Researcher: How does an antibody grip a surface crowded with arginines and lysines, where the charges need partners and the exposed hydrophobic side chains need cover? That is the problem this bacterial GIY-YIG domain-containing protein poses.

The target sequence is: MTDRWYLYLVRTASGNLYTGITTDVERRFAEHQAGAPKGARSLRGKGPLTLVFQTTAGDRSRALKLEWQLKRWPKARKEALINGEFSLPDGA

The starting antibody Fv is: VH: EVQLQESGAELVRPGTSVKMSCKAAGYDFDDHDNGWVKQRPGHGLEWIGDIFPLVDVPNYNEKFKGKATLTADTSSSTAYMQLSSLTSEDSALYYCARIGSSEDDDRDYWGQGTLVTVSA VL: DIVMTQSPASLSASVGETVTITCRASENGFLDITWYQQKQGKSPQLLVYNTDDLEEGVPSRFSGSGSGTQFSLKINSLQPEDFGSYYCQHDLDLRYTFGTGTKLEIK

Backbone model:
């Protein structure tokens, strides 16, 4: 039995994008919206937050690799992903 | 406790290479980026590059391509940086750092620095 | 790549003065920035994150501000322990670009 991981993007009120991975996107996004102590430090006070993208990412190892890749992308490439201009590889 | 222990100071000659290490403890080495930073007096902090052990593909500041080579050994939880073709401009203090993660502790932690002195 | 430029490069001030250090990004990357303080012989220490949030334990005389391409670190009522170097850095989504640095010397 393998936990399924997800990759997601959160947009801040100022329009910045945050890349994350988790096993439960609803829970993790709610933690970010609530702020301290569980919300990411970089997102605290940056609301309203919007969940703008999520996708299956496979196992933990693959999710970590995807997160690493996306964190290196320029914002315009992340925006293109959000808008459906291309797709990430299947995470099964 | 997260700890990064860098290798000791190096006194080396121009034209040679040096390899320094950064041994990680207190966290899962595979799951975090390892970054490297150069500091010369009067030049501030310069990012050299980073490596994520799980991907094992380094990312370099363009300024340091061809100068620095980053590797990671997951079996020893140790990151390495090799500097090649040394000149006096390479004399500096070199830090390694553990980069925070999105699902875990999002703080960065720094090693104590490795002093490299290039001297004829 | 985004270049972060700090000014002034060095600065001397007396205890009790207020100083401001600026950090300029070469383009608007929708940045939040981090400020680090580095005392002689020590590794950099986190001072401010998310442009204006103080790290725990940092005195309230420190404050960060800014947006777009212009950011500032202000130190009110400068204390002897505040001497050292200050660096800005991009801190959202792991782009490790440091500012050029500001050395603060106490008269």
């Amino acid at each position: 039995m393998t936990d399924r991981w997800y990759l997601y993007l959160v947009r801040t009120a100022s329009g910045n994008l945050y890349t994350g991975i988790t096993t439960d996107v609803e829970r993790r996004f709610a933690e970010h919206q609530a702020g301290a102590p569980k919300g990411a430090r970089s997102l605290r006070g940056k609301g309203p937050l919007t969940l703008v993208f999520q996708t299956t990412a496979g196992d933990r190892s693959r999710a970590l690799k995807l997160e690493w890749q996306l964190k290196r992308w320029p914002k315009a490439r992340k925006e293109a992903l959000i808008n459906g201009e291309f797709s990430l590889p299947d995470g099964a | 406790e997260v700890q990064l222990q860098e290798s000791g100071a190096e006194l080396v000659r121009p034209g040679t290479s040096v390899k320094m290490s950064c041994k990680a403890a207190g966290y899962d080495f595979d799951d975090h980026d390892n970054g490297w930073v150069k500091q010369r007096p009067g030049h501030g902090l310069e990012w050299i590059g980073d490596i994520f052990p799980l991907v094992d593909v380094p990312n370099y500041n363009e300024k340091f391509k061809g100068k620095a080579t980053l590797t990671a050994d997951t079996s020893s939880s140790t990151a390495y940086m090799q500097l090649s073709s040394l000149t006096s401009e390479d004399s500096a203090l070199y830090y390694c750092a553990r980069i925070g993660s999105s699902e875990d502790d999002d703080r960065d932690y720094w090693g104590q620095g490795t002093l490299v002195t290039v001297s004829a | 790549d985004i270049v972060m430029t700090q000014s002034p490069a060095s600065l001397s001030a007396s205890v009790g003065e207020t100083v401001t250090i600026t950090c300029r990004a070469s383009e608007n990357g929708f940045l939040d920035i981090t400020w680090y303080q580095q005392k002689q012989g020590k590794s950099p220490q986190l001072l401010v994150y998310n442009t204006d949030d103080l790290e725990e334990g940092v005195p309230s005389r420190f404050s960060g501000s800014g947006s777009g391409t212009q950011f500032s670190l202000k130190i009110n009522s400068l204390q002897p322990e505040d001497f050292g170097s200050y660096y800005c850095q991009h801190d959202l989504d792991l782009r490790y670009t440091f500012g050029t640095g500001t050395k603060l010397e106490i008269k």

Modeller: All structures and outcomes here are model predictions, so experiments could show different effects on binding. Numbering runs sequentially along each chain, and residues marked heavy or light belong to the antibody.

Researcher: The first round combines heavy V57A with light F30D/L94G. Heavy Val57 grazes the target's Trp68, light Phe30 rests on Asn16 and Lys75, and light Leu94 lies against Lys71. What happens?

Modeller: The design ranks higher and becomes the baseline. Heavy Ala57 packs against Trp68, light Asp30 keeps the backbone hydrogen bond to Asn16, and light Gly94 hardly reaches the target. Trading hydrophobic bulk for an acid may suit this basic surface, though no single swap can take the credit.

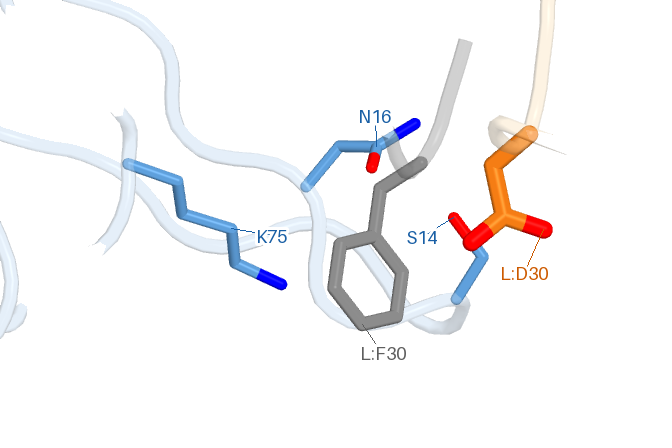
Light F30D is shown with the old side chain in gray, the new one in orange, and target Ser14, Asn16 and Lys75 in blue. Throughout, dashed lines are the polar contacts of just the one model drawn; the discussion ignores those that don't recur across predictions.

Researcher: What about heavy D33E/F52Y/L54F? Heavy Asp33 hydrogen-bonds to Trp68 and pairs with Arg72. Heavy Phe52 covers Leu64 and Trp68, while heavy Leu54 touches Ser61, Leu64 and Lys65.

Modeller: That is expected to reduce affinity sharply, and no reliable binding arrangement emerges. Every replacement is larger, so crowding against the target's helix is plausible.

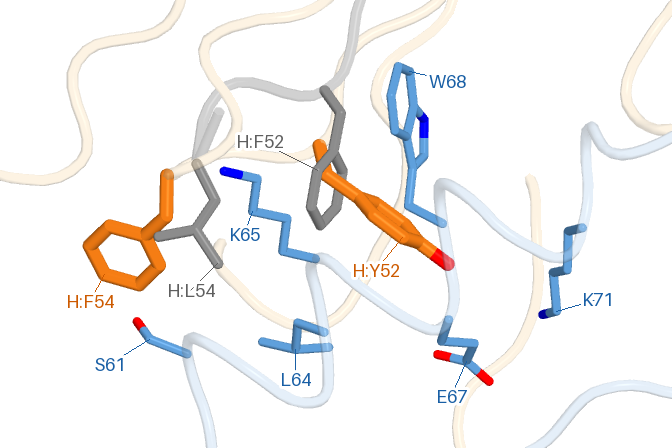
Heavy F52Y/L54F is shown with target Ser61, Leu64, Lys65 and Trp68.

Researcher: In heavy S101F/D105F, the serine only brushes Lys71 and the aspartate has no lasting contact. How do rings fare there?

Modeller: They rank lower. Both reach Leu64, and heavy Phe101 also meets Glu67 and Trp68, but the antibody shifts and heavy Asp106 loses contacts with Arg41. The added packing apparently fails to repay that disturbance.

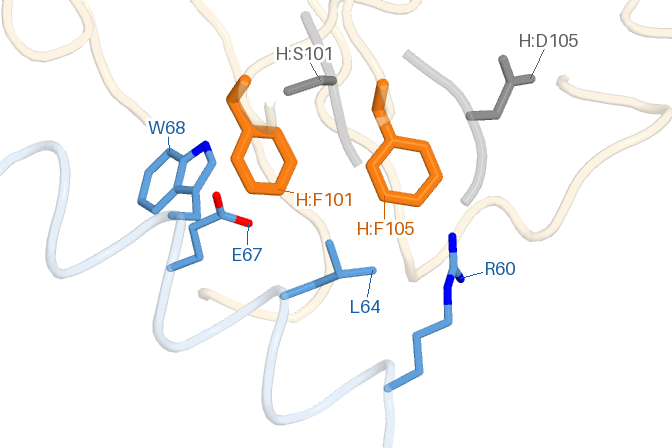
Heavy S101F/D105F is shown near target Leu64, Glu67 and Trp68, with the old binder overlaid on the new pose.

Researcher: And heavy L54I with light N50Q? The leucine lies on Ser61, Leu64 and Lys65. The asparagine touches Ser42 and hydrogen-bonds to the backbone of Arg41 and Arg44.

Modeller: This pair ranks far lower. Isoleucine keeps the same neighbours and glutamine preserves the hydrogen bonds, while packing on Arg41 and Arg44 instead of Ser42. The contacts do not explain so large a drop.

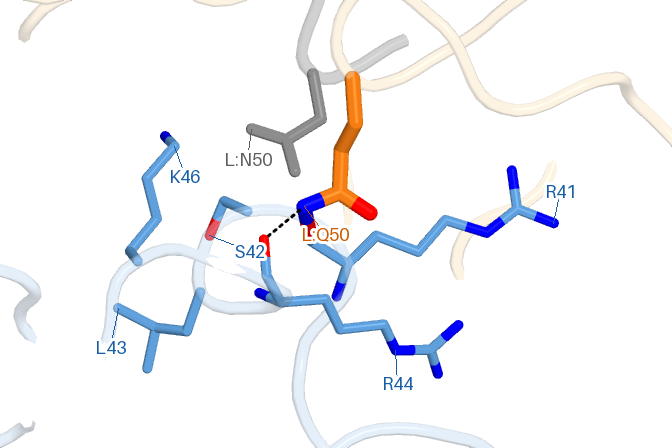
Light N50Q is shown with target Arg41, Ser42 and Arg44.

Researcher: Suppose heavy L54I comes with light E55D, whose glutamate forms a salt bridge with Arg41.

Modeller: Affinity is expected to fall. Heavy Ile54 loses Lys65 this time, and light Asp55 has no steady partner. Aspartate is one carbon shorter and probably cannot reach the arginine.

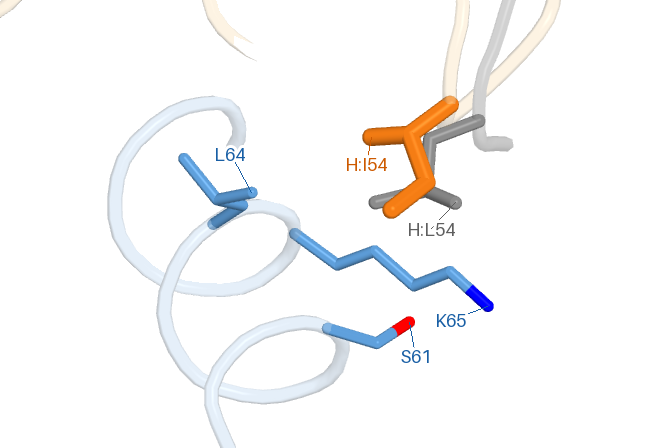
Heavy L54I is shown with target Ser61, Leu64 and Lys65.

Researcher: Take heavy D106Y with light N50S. The aspartate holds Arg41 through packing, a salt bridge and a hydrogen bond to its backbone, and the asparagine bonds to the backbone of Arg41 and Arg44.

Modeller: The result ranks far below the baseline. Tyrosine retains only the packing, and serine scarcely meets Arg41. Losing polar partners for this stretch from both chains is the likely cost.

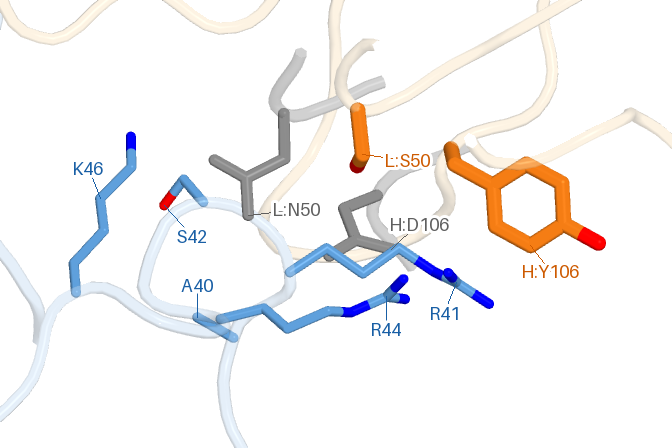
Light N50S and heavy D106Y are shown with target Arg41, Ser42 and Arg44.

Researcher: How about light D32G/N50H? Light Asp32 pairs with Lys46, and light Asn50 has its hold around Ser42.

Modeller: A large reduction in affinity is expected, with no trustworthy pose to inspect. Glycine cannot balance the lysine's charge, and histidine may be too bulky beside the target's backbone.

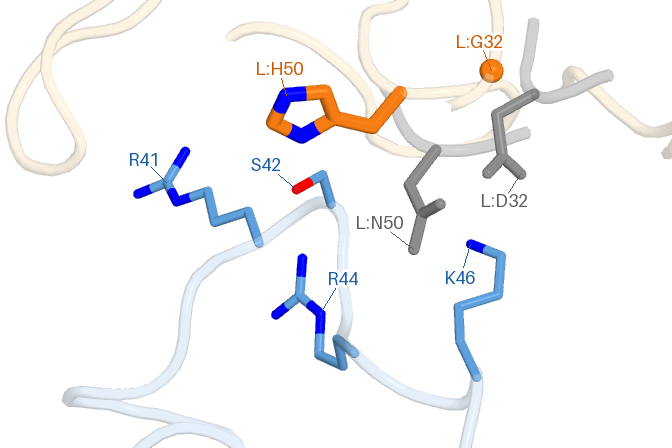
Light N50H/D32G is shown with target Arg41, Ser42, Arg44 and Lys46.

Researcher: Heavy D33L/D50R/S101R replaces the aspartates that pair with Arg72, one also bonded to Trp68, and the serine near Lys71. Where does it land?

Modeller: It ranks much lower, and its placement is uncertain. Removing acids and adding arginines opposite Lys71 and Arg72 probably turns attraction into repulsion.

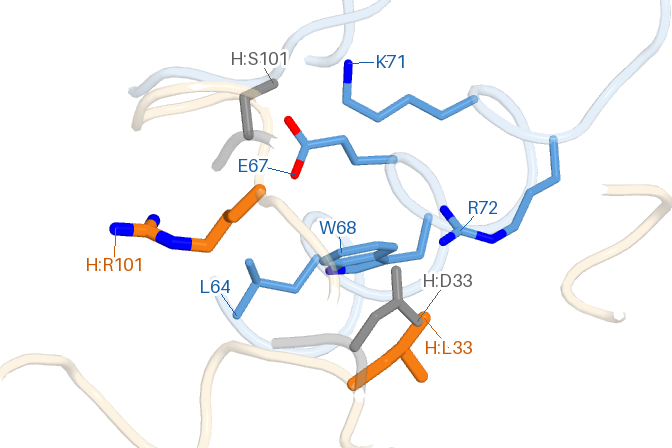
Heavy D33L/S101R is shown with target Trp68, Lys71 and Arg72.

Researcher: Consider heavy E103D/R107F. The glutamate pairs with Arg28 and hydrogen-bonds to Tyr8 and the Ile21 backbone, but lies near Glu67. The arginine sits close to Arg41, another positive charge.

Modeller: The ranking is essentially unchanged, so the baseline stays. Heavy Asp103 keeps Arg28, bonds to Tyr18 and touches Ala40, while heavy Phe107 finds no stable contact. Relief from like charges may be offset by heavy Asp106 loosening its hold on Arg41.

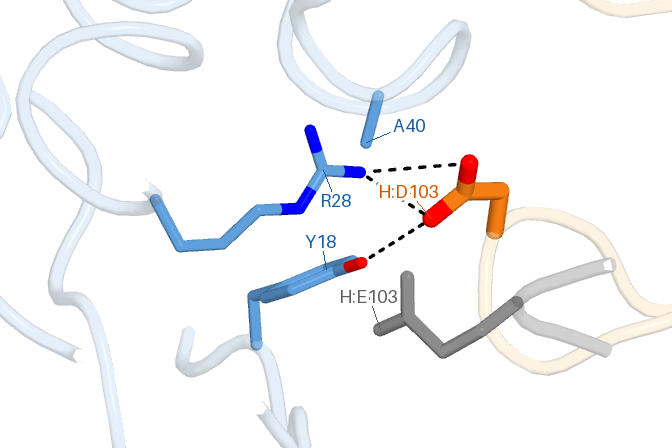
Heavy E103D is shown with target Tyr18, Arg28 and Ala40, with the old binder overlaid on the new pose.

Researcher: What does heavy D33E/D50L do? Both aspartates pair with Arg72, and the first also bonds to Trp68.

Modeller: It is expected to reduce affinity. Heavy Glu33 preserves those interactions and packs on Trp68, but heavy Leu50 only skims Arg72. The missing salt bridge is the likelier cause.

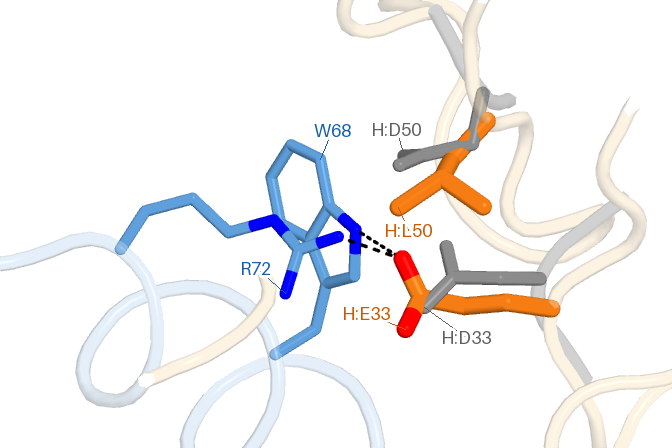
Heavy D33E/D50L is shown with target Trp68 and Arg72.

Researcher: Now heavy D106L joins light D93Y. Heavy Asp106 grips Arg41, and light Asp93 rests against Arg72 and Trp73.

Modeller: That combination ranks lower. Leucine makes little contact with Arg41, and tyrosine settles on Pro74. Heavy Asp104 picks up a salt bridge to Arg41, seemingly without making up the loss, though either swap could be responsible.

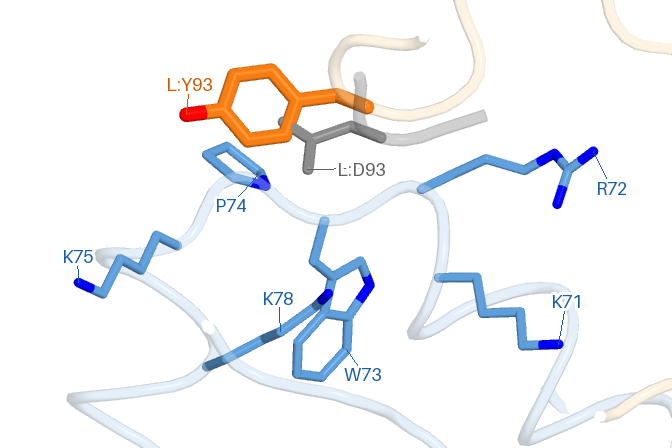
Light D93Y is shown with target Arg72, Trp73 and Pro74.

Researcher: And heavy L54M/R107L with light D93G? The old residues sit, respectively, along Ser61, Leu64 and Lys65, near Arg41, and against Arg72 and Trp73.

Modeller: Expected affinity drops steeply. No dependable pose is predicted, so the contacts cannot tell us why.

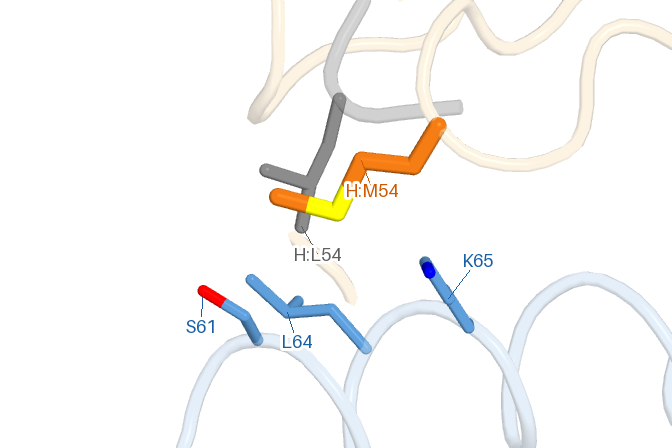
Heavy L54M is shown with target Ser61, Leu64 and Lys65.

Researcher: What of heavy L54G with light Y49I/N50D? Heavy Leu54 packs along that same helix, light Tyr49 in the framework leans on Arg41, and light Asn50 bonds to the Arg41 and Arg44 backbone.

Modeller: These swaps are expected to enhance affinity, and they enter the baseline. Light Ile49 still meets Arg41, and light Asp50 bonds to the Ser42 backbone, keeping asparagine's size while adding negative charge near basic residues. Heavy Gly54 gives up most contact, yet heavy Phe52 gains Lys65 and heavy Val55 gains Gln69. Removing the side chain may let the loop settle closer, but the contributions cannot be separated.

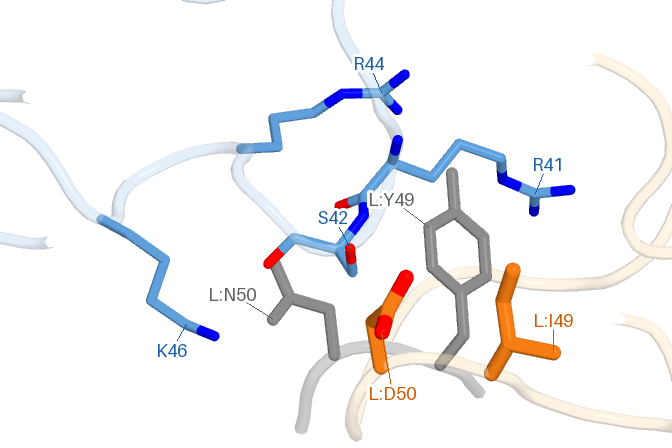
Light N50D/Y49I is shown with target Arg41, Ser42, Arg44 and Lys46.

Researcher: How does heavy D33I/D50F with light D30T compare? The heavy aspartates engage Arg72, with heavy Asp33 also on Trp68. Light Asp30 now hydrogen-bonds to Ser14 and Asn16.

Modeller: It ranks far lower. The antibody adopts a different pose, with both new heavy side chains on Trp68 and light Thr30 disengaged. Hydrophobic cover seems a poor substitute for the lost salt bridges and hydrogen bonds.

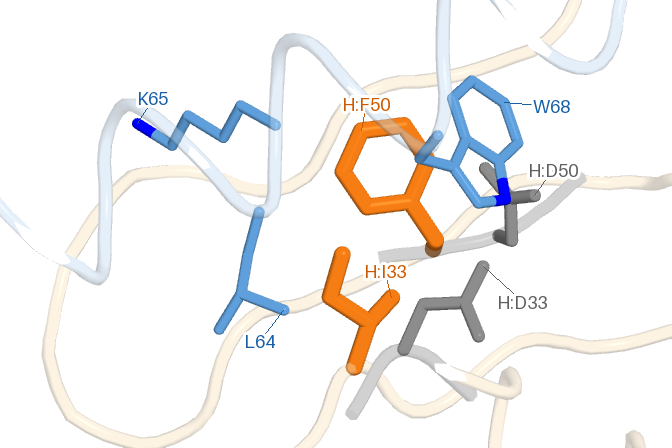
Heavy D33I/D50F is shown with target Leu64, Lys65 and Trp68, with the old binder overlaid on the new pose.

Researcher: In heavy I51F/F52V/D106K, the isoleucine grazes Trp68, the phenylalanine spans Leu64, Lys65 and Trp68, and the aspartate pairs with Arg41. What follows?

Modeller: A reduction in affinity is expected. Heavy Phe51 reaches Trp68, but heavy Val52 loses Leu64 and heavy Lys106 has no steady partner. Less cover on Leu64 and a positive charge near Arg41 could both contribute.

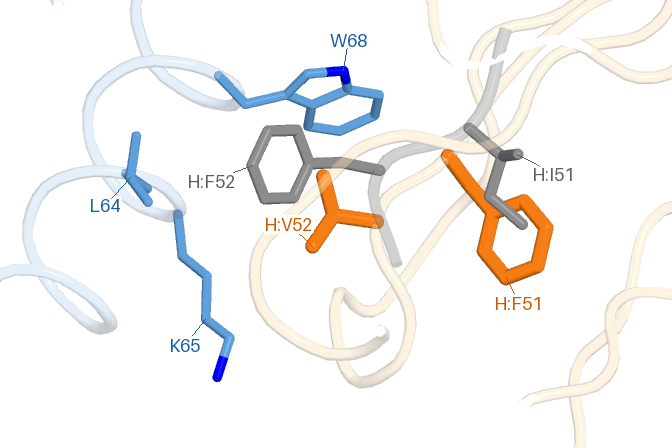
Heavy F52V/I51F is shown with target Leu64, Lys65 and Trp68.

Researcher: What about light G29N/D93Y? The glycine has no regular contact, while the aspartate touches Arg72 and Trp73 and now pairs with Lys78.

Modeller: This ranks higher and is carried forward. Light Tyr93 hydrogen-bonds to Asn16 and the Leu17 backbone and packs on Lys75. Light Asn29 and Asp30 bond to Asn16 through their backbones, and light Leu31 packs against it. That network may outweigh the lost salt bridge. The same tyrosine sat elsewhere in a lower-ranked design, so its value probably depends on its surroundings.

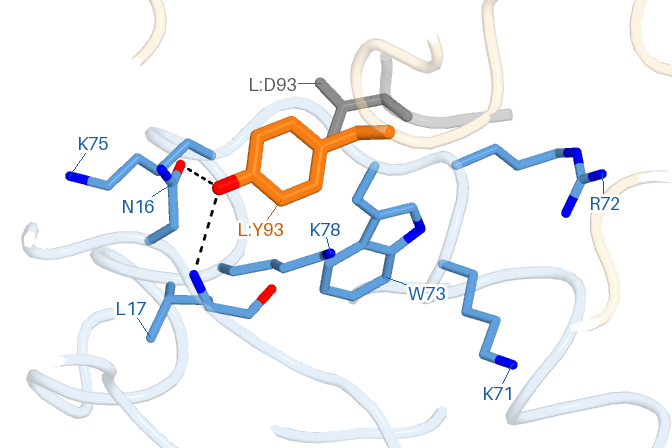
Light D93Y is shown with target Asn16, Leu17, Lys75 and Lys78.

Researcher: Which design is best overall, and what does this target want?

Modeller: The best carries heavy L54G/V57A and light G29N/F30D/Y49I/N50D/D93Y/L94G. It ranks far above the start, with a confidently predicted interface.

Its sequence is: VH: EVQLQESGAELVRPGTSVKMSCKAAGYDFDDHDNGWVKQRPGHGLEWIGDIFPGVDAPNYNEKFKGKATLTADTSSSTAYMQLSSLTSEDSALYYCARIGSSEDDDRDYWGQGTLVTVSA VL: DIVMTQSPASLSASVGETVTITCRASENNDLDITWYQQKQGKSPQLLVIDTDDLEEGVPSRFSGSGSGTQFSLKINSLQPEDFGSYYCQHDLYGRYTFGTGTKLEIK

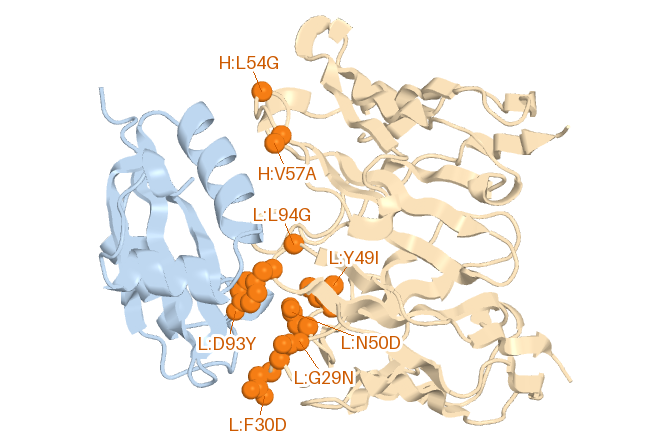
The final complex shows the target in pale blue, the binder in pale orange, and side chains that differ from the start as orange spheres.

Modeller: The predictions favor acids facing the basic rim: heavy Asp31 with Arg60, heavy Asp50 with Arg72, heavy Glu103 with Arg28, light Asp32 with Lys46, and heavy Asp106, light Asp53 and light Glu55 around Arg41. Light Asp50 suits the space beside Ser42.

On the helix, they favor heavy Phe52 and Val55 over the patch formed by Leu64, Lys65 and Trp68, with heavy Asp33 against Trp68 and glycine at heavy 54. Around Asn16, they favor backbone hydrogen bonds from light 29 and 30, with a tyrosine at light 93.

They argue against stripping the acids near Arg41 and Arg72, shortening light Glu55, adding positive charge opposite the rim, or adding bulk along the helix. Because every round combines swaps, these preferences are firmer as a pattern than for any single position.